The starting design was a 76-residue helical minibinder aimed at a DUF4168 domain-containing protein from Nannocystis.

Target: MFLALVVACGGSGGKVDQAVAIAKELREKPDEAEKILGAHQMTAEQWETLMYEIADDPAMAEQFEAGLQKK

Starting binder: SSFVERMIEVVKKYRGPKADRLVDLVIIILLDEEDREEAERELKEIIEEYKGDREKAIEKMIELLKKVDEIVKKRQ

Predicted starting complex, target first:
């Protein structure tokens, strides 16, 4: 296998997909942020760190935004 | 909402350019495309208008986050 997936596997893709899943739940139930993060076994601090990483990386930010636009 | 309240605390704590990016992410998370574009335009205006006055910029960004929260509440 010639690692044809190298284009998409920056090592951050799974984090962004998880962030998209969490964000969609937050969009639907913004009052339940602690419950949503807890269900994903993520602390608020881990979520904040992940948001910073996404915000600082144009590729991650684009993937994140594209994921949220899908219903 | 508890999410927006949490993000407001983060913005108050971090006063550098990372706060600007966090506010934009909250906008992207919570708003539909049309409302998002309007809110992002307002964010850009805050950053430009209060360039050099981070305390005022932060106050205005917090007000923007509260407006976003009200938009979300109206949808529910």

The binder sat on the target mainly through its first two helices. At its N-terminus, Ser1, Ser2 and Phe3 gripped the target loop around Pro30 and Asp31. Binder Met7, Leu22, Leu25 and Ile29 covered a nonpolar patch that included target Met51 and Phe64. At the edges, binder Arg6 and Arg21 formed salt bridges with target Glu48 and Asp56, respectively. All structures and binding effects described here came from computer predictions, not from experiments. Each mutant was made from the best binder so far, the working design, and compared with it.

The first mutant changed Phe3 to Ile, Leu25 to Phe and Ile28 to Arg, which was predicted to be harmless. Phe25 reached further than leucine, adding target Ile54, Ala61 and Glu65. However, Arg28 gave up packing against target Phe64 and Glu65, and Ile3 let go of target Pro30. Gains and losses may have cancelled, and the working design stayed as it was.

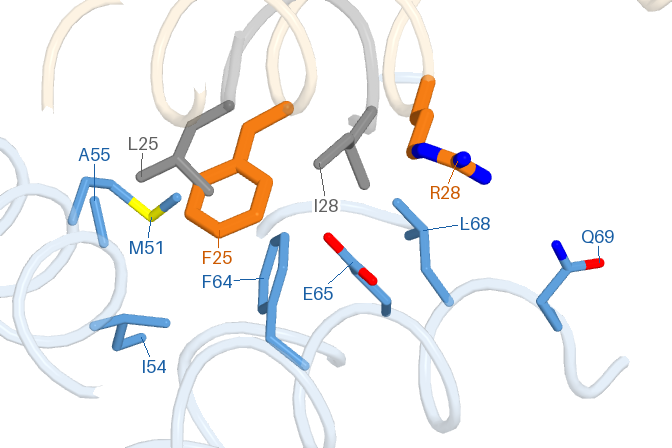
Leu25 to Phe and Ile28 to Arg near target Met51, Phe64 and Glu65, with old side chains gray, new ones orange and target residues blue. The close-ups each come from a single predicted structure, whose polar contacts are dashed; the discussion ignores those that don't recur across predictions.

Changing Leu25 to Lys and Leu30 to Asp was predicted to be very harmful, and the model could not place the binder reliably. Leu25 had rested on target Met51, Ala55 and Phe64, while Leu30 only grazed the target. Burying a charge on that nonpolar patch was a likely cost, though neither change was tested alone.

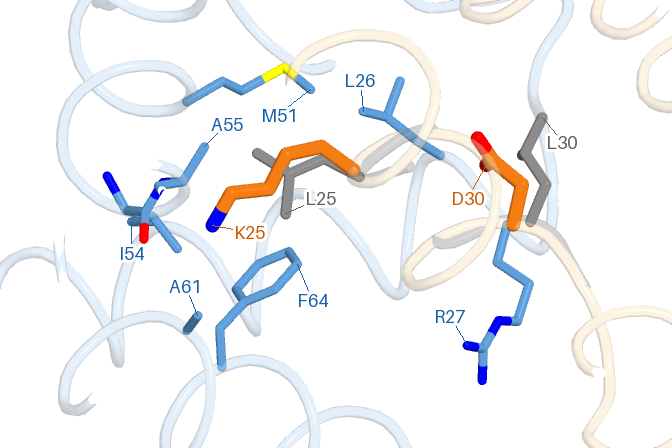
Leu25 to Lys and Leu30 to Asp, overlaid on the earlier pose, near target Leu26, Arg27, Met51 and Phe64.

With Leu22 to Lys and Leu25 to Ile, predicted affinity decreased sharply. No dependable complex emerged. Both leucines had packed against target Met51, so lysine may have brought charge into the core, while isoleucine, which branches close to the backbone, may have fitted less well.

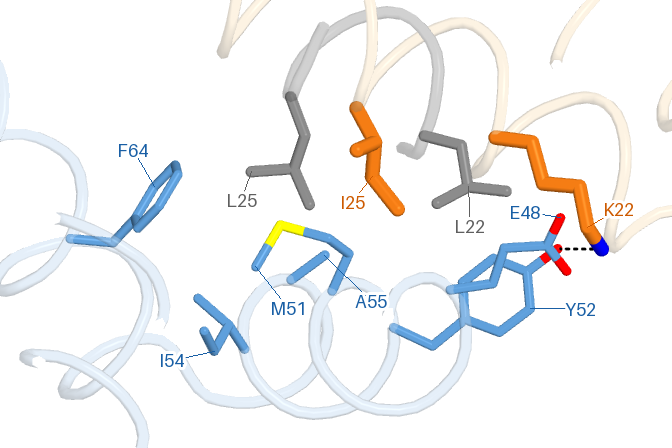
Leu22 to Lys and Leu25 to Ile beside target Met51, Tyr52 and Phe64.

The next mutant combined Arg21 to His, Leu30 to Gln and Val72 to Glu. It was predicted to be very harmful, leaving the binding mode uncertain. Histidine, shorter and mostly uncharged, probably could not replace the salt bridge to target Asp56, and glutamate put a charge where Val72 had touched target Pro30.

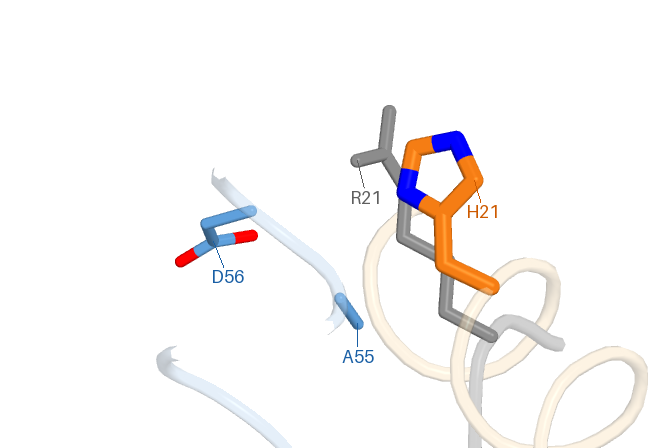
Arg21 to His beside target Ala55 and Asp56.

Ser2 to His with Ile29 to Val brought a large decrease in predicted affinity, with no trustworthy pose. Ser2 had hydrogen-bonded to the backbone of the target's Pro30 loop, and Ile29 had packed against target Ala23 and Phe64. A bulky ring might have crowded the first site, and valine might have underfilled the second.

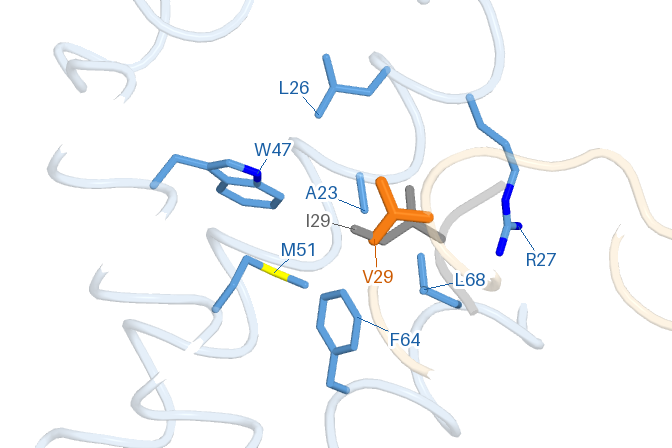
Ile29 to Val among target Ala23, Arg27, Met51 and Phe64.

Changing Asp24 to Phe and Asp32 to Gly was predicted to be helpful. Neither aspartate had touched the target steadily. Phe24 now packed against target Glu65, while Gly32 stayed clear. Binder Lys18 also took over the salt bridge to target Asp56 from Arg21. Extra packing and less negative charge facing an acidic surface could both have contributed. This mutant became the working design.

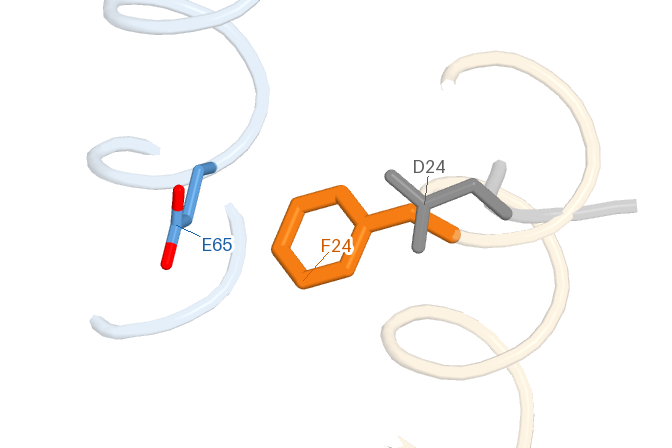
Asp24 to Phe beside target Glu65.

Lys18 to Arg together with Ile28 to Leu decreased predicted affinity. Arg18 kept the contacts with target Tyr52 and Asp56, and Leu28 those with target Arg27, Glu65 and Leu68. A salt bridge that the working design made between binder Arg36 and target Glu65 disappeared, but the contacts at the changed positions did not explain the decrease.

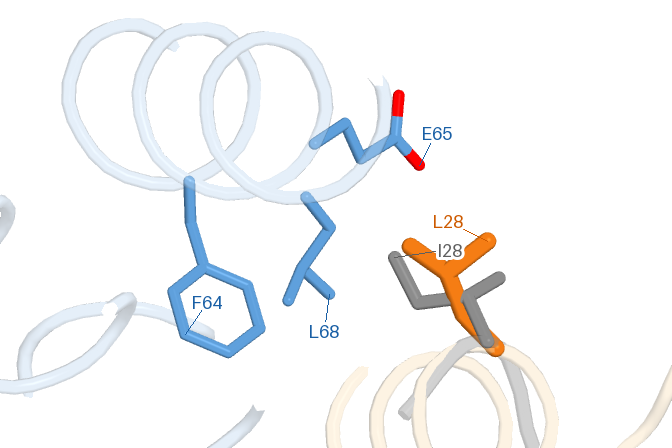
Ile28 to Leu near target Phe64, Glu65 and Leu68.

A mutant with Leu31 to Gly and Gly32 back to Asp was predicted to be strongly harmful. Neither position held the target before or after, yet the binder's N-terminal contacts with target Asp31 and its Arg36 salt bridge were lost. The effect was presumably indirect, perhaps through the shape of the loop following the binder's second helix.

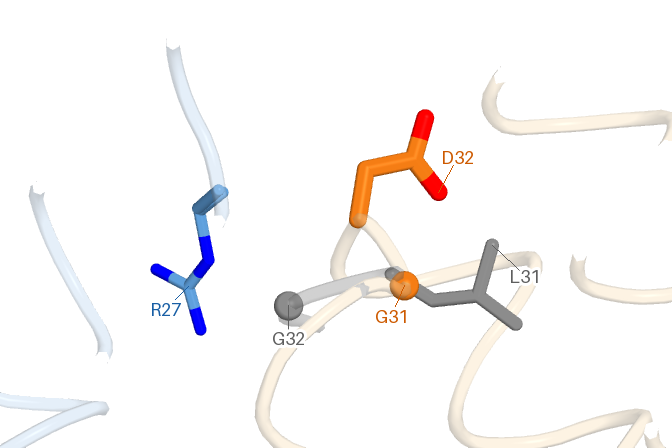
Leu31 to Gly and Gly32 to Asp near target Arg27.

Predicted affinity decreased with Leu25 to Thr and Glu33 to Asp. Threonine still touched target Met51 and Phe64 but no longer reached Ile54 or Ala55, and binder Met7 and Ile29 lost hold of target Met51. Since binder Glu33 had only brushed the target, a smaller, more polar residue in the core seemed the likelier cause.

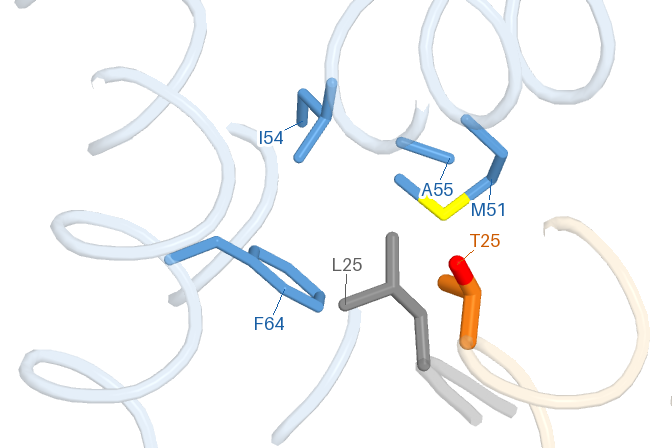
Leu25 to Thr against target Met51, Ile54, Ala55 and Phe64.

Arg21 to Lys with Glu33 to Phe was predicted to be very harmful, and no reliable pose was found. Arg21 had packed on target Ala55 and hydrogen-bonded to its backbone. Lysine kept the charge but lacked arginine's flat hydrogen-bonding tip. That difference may have mattered, as may the large ring introduced near target Gln69.

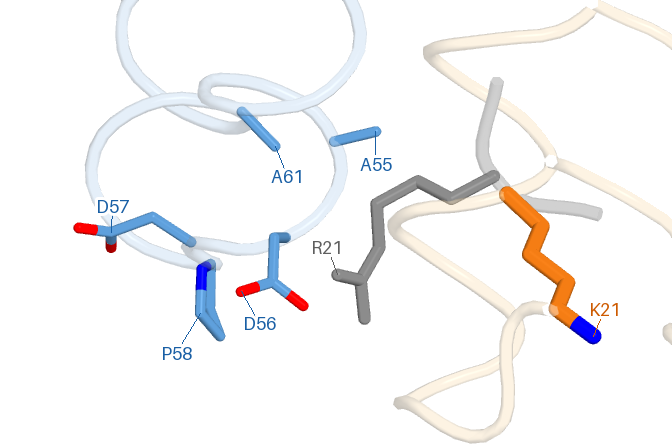
Arg21 to Lys near target Ala55, Asp56 and Pro58.

Another mutant changed Tyr14 to Ile, Lys18 to Phe and Arg21 to Phe, and predicted affinity decreased steeply. Its placement was uncertain. The old residues had packed on target Tyr52, paired with target Asp56 and hydrogen-bonded to target Ala55. Purely nonpolar replacements probably suited this partly charged edge poorly.

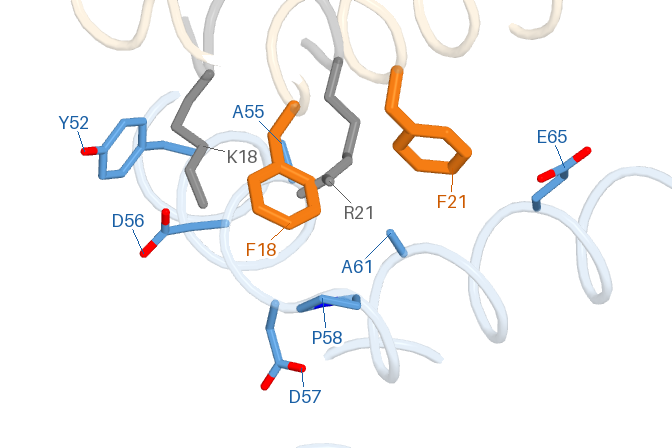
Lys18 to Phe and Arg21 to Phe near target Tyr52, Ala55 and Asp56.

Combining Ser2 to Ile, Arg21 to Met and Ile29 to Val was predicted to be harmful. Ile2 lost the hydrogen bond to target Asp31, and neighboring contacts with target Pro30 went too. Met21 packed on target Ala55 and Ala61 without arginine's hydrogen bond, and Val29 fell short of target Met51. Any of these losses could have contributed.

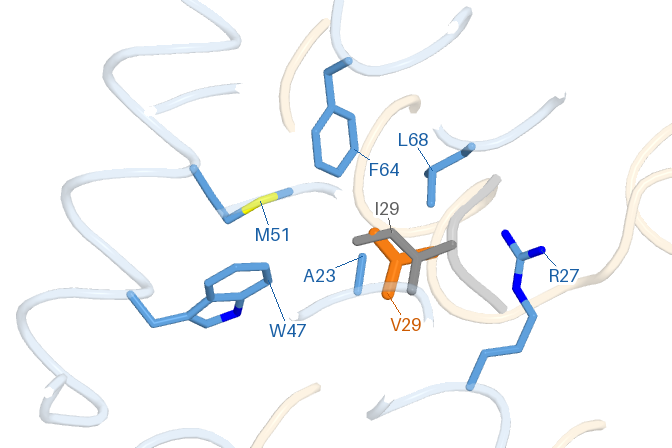
Ile29 to Val near target Ala23, Met51 and Phe64.

Phe3 to Leu and Tyr14 to Phe together produced a large decrease in predicted affinity. Leu3 kept target Leu26 and Trp47 but lost Pro30, and binder Ser1 and Ser2 lost contacts with the same loop. Phe14 still packed on target Tyr52. As with isoleucine earlier, removing the ring at position 3 appeared to loosen the N-terminus, although the missing tyrosine hydroxyl could also have counted.

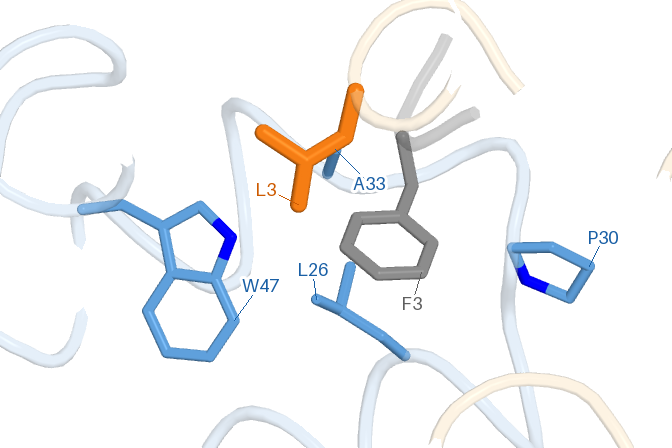
Phe3 to Leu among target Leu26, Pro30, Ala33 and Trp47.

Changing Ser1 to Ala, Ile29 to Val and Arg36 to Asn was predicted to be harmful. Ala1 left target Pro30 and Asp31, Val29 again missed target Met51, and Asn36 could not form the salt bridge with target Glu65. With contacts lost at every changed site, no single cause stood out.

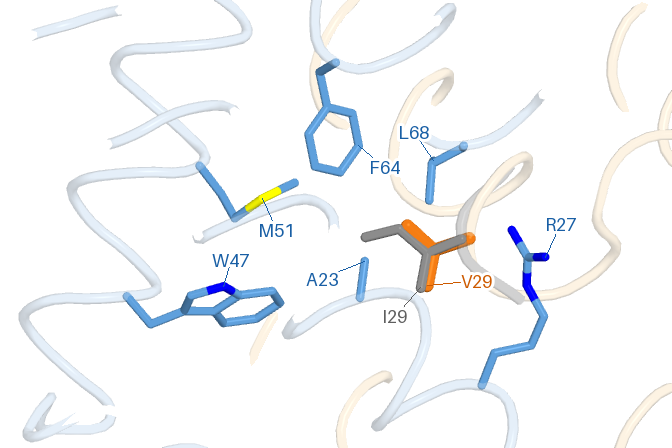
Ile29 to Val beside target Arg27, Trp47, Met51 and Phe64.

The mutant carrying Lys18 to Thr, Glu33 to Met and Arg36 to Leu was predicted to be severely harmful, and the model settled on no convincing complex. It removed the positive partners of target Asp56 and Glu65 together, which plausibly weakened both acidic edges of the site.

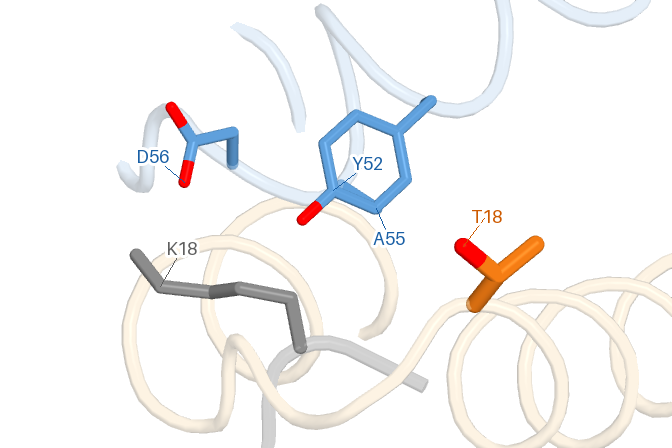
Lys18 to Thr, overlaid on the earlier pose, beside target Tyr52, Ala55 and Asp56.

With Arg21 to Ala, Ile28 to Phe and Arg36 to His, predicted affinity decreased greatly. The binder shifted on the target. Ala21 scarcely reached target Ala55, Phe28 lost target Leu68, and His36 made no lasting contact. Binder Phe24 and Ile29 also lost packing, suggesting that the whole second helix sat less snugly.

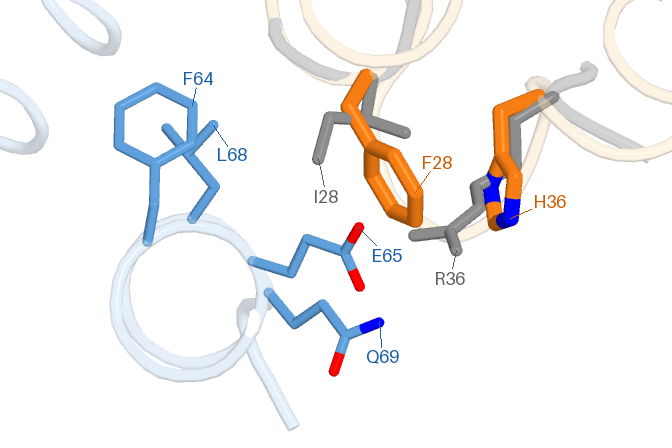
Ile28 to Phe and Arg36 to His near target Phe64, Glu65, Leu68 and Gln69.

Ser1 to Arg, Lys18 to Arg and Phe24 to Glu were jointly predicted to be harmful. Arg18 kept the salt bridge to target Asp56 and added a hydrogen bond to target Tyr52. However, Arg1 left the target loop, and Glu24 placed a negative charge close to target Glu65, whose salt bridge with binder Arg36 disappeared. Repulsion probably added to the N-terminal loss.

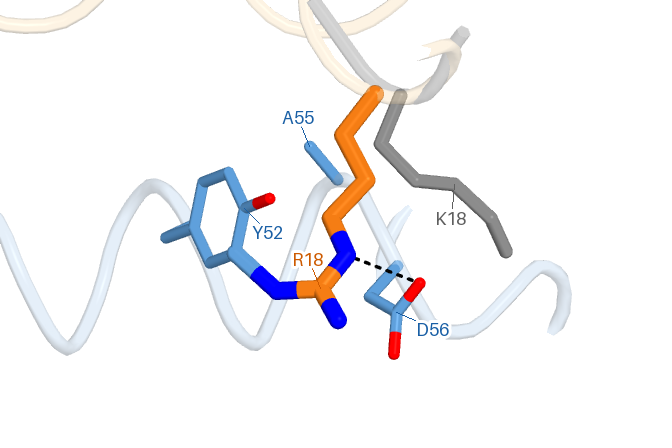
Lys18 to Arg beside target Tyr52, Ala55 and Asp56.

Changing Val10 to Ala, Lys18 to Arg and Ile28 to Leu was predicted to be very helpful. The latter two changes had decreased predicted affinity as a pair, so Ala10 made the difference in this background. It kept target Glu48 and gained packing and a backbone hydrogen bond with target Tyr52, suggesting that a smaller side chain let the helix approach more closely. Binder Leu22 also packed on that tyrosine, and binder Tyr14 hydrogen-bonded to target Asp56. Arg18 now only grazed the target, Leu28 lost target Leu68, and the Arg36 salt bridge was absent. This mutant became the working design.

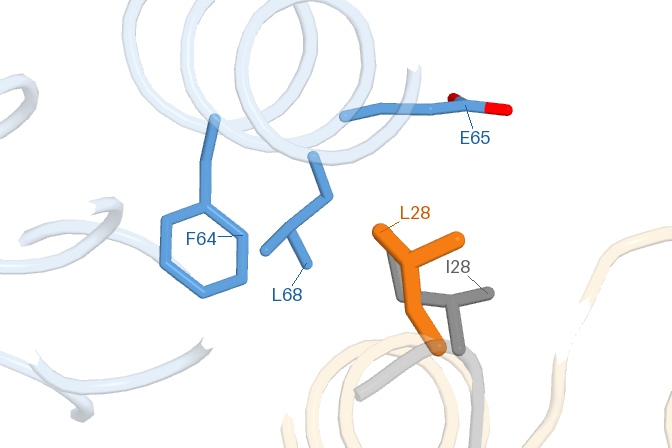
Ile28 to Leu beside target Phe64, Glu65 and Leu68.

That design was the best overall, with a confidently modelled interface and predicted affinity far above the start. It carried Val10 to Ala, Lys18 to Arg, Asp24 to Phe, Ile28 to Leu and Asp32 to Gly.

Final binder: SSFVERMIEAVKKYRGPRADRLVFLVILILLGEEDREEAERELKEIIEEYKGDREKAIEKMIELLKKVDEIVKKRQ

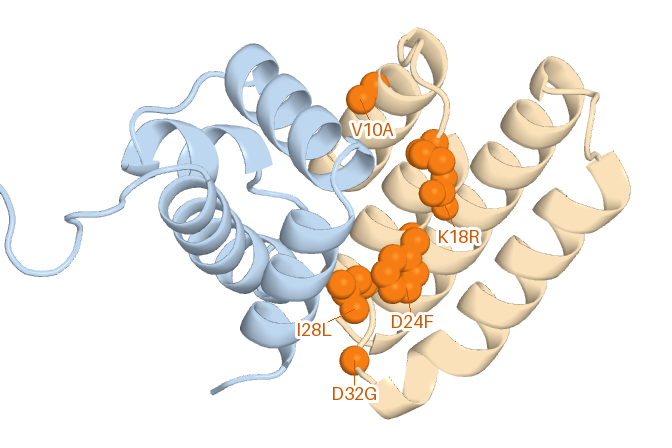
The final complex, with the target pale blue, the binder pale orange and side chains that differ from the start as orange spheres.

Taken together, the predictions favored a well-filled nonpolar core over target Met51 and Phe64, supplied by binder Met7, Leu22, Leu25 and Ile29. Phenylalanine at position 25 was tolerated in one combination, whereas mutants with charged or smaller core residues fared worse. Binder position 10 favored small alanine against target Tyr52, and the target's Pro30 loop was best held by binder Ser1, Ser2 and aromatic Phe3.

At the rim, the predictions favored binder Arg6 near target Glu48, Tyr14 near target Asp56, Arg21 at target Ala55 and Phe24 against target Glu65, along with Leu31 and Gly32 in the binder's loop. The salt bridges from binder positions 18 and 36 proved dispensable in the final model. The things to avoid were charge in the core, an acidic residue facing target Glu65, bulky replacements for the N-terminal serines and loss of Arg21. Because changes came in groups, most of these preferences remained inferences.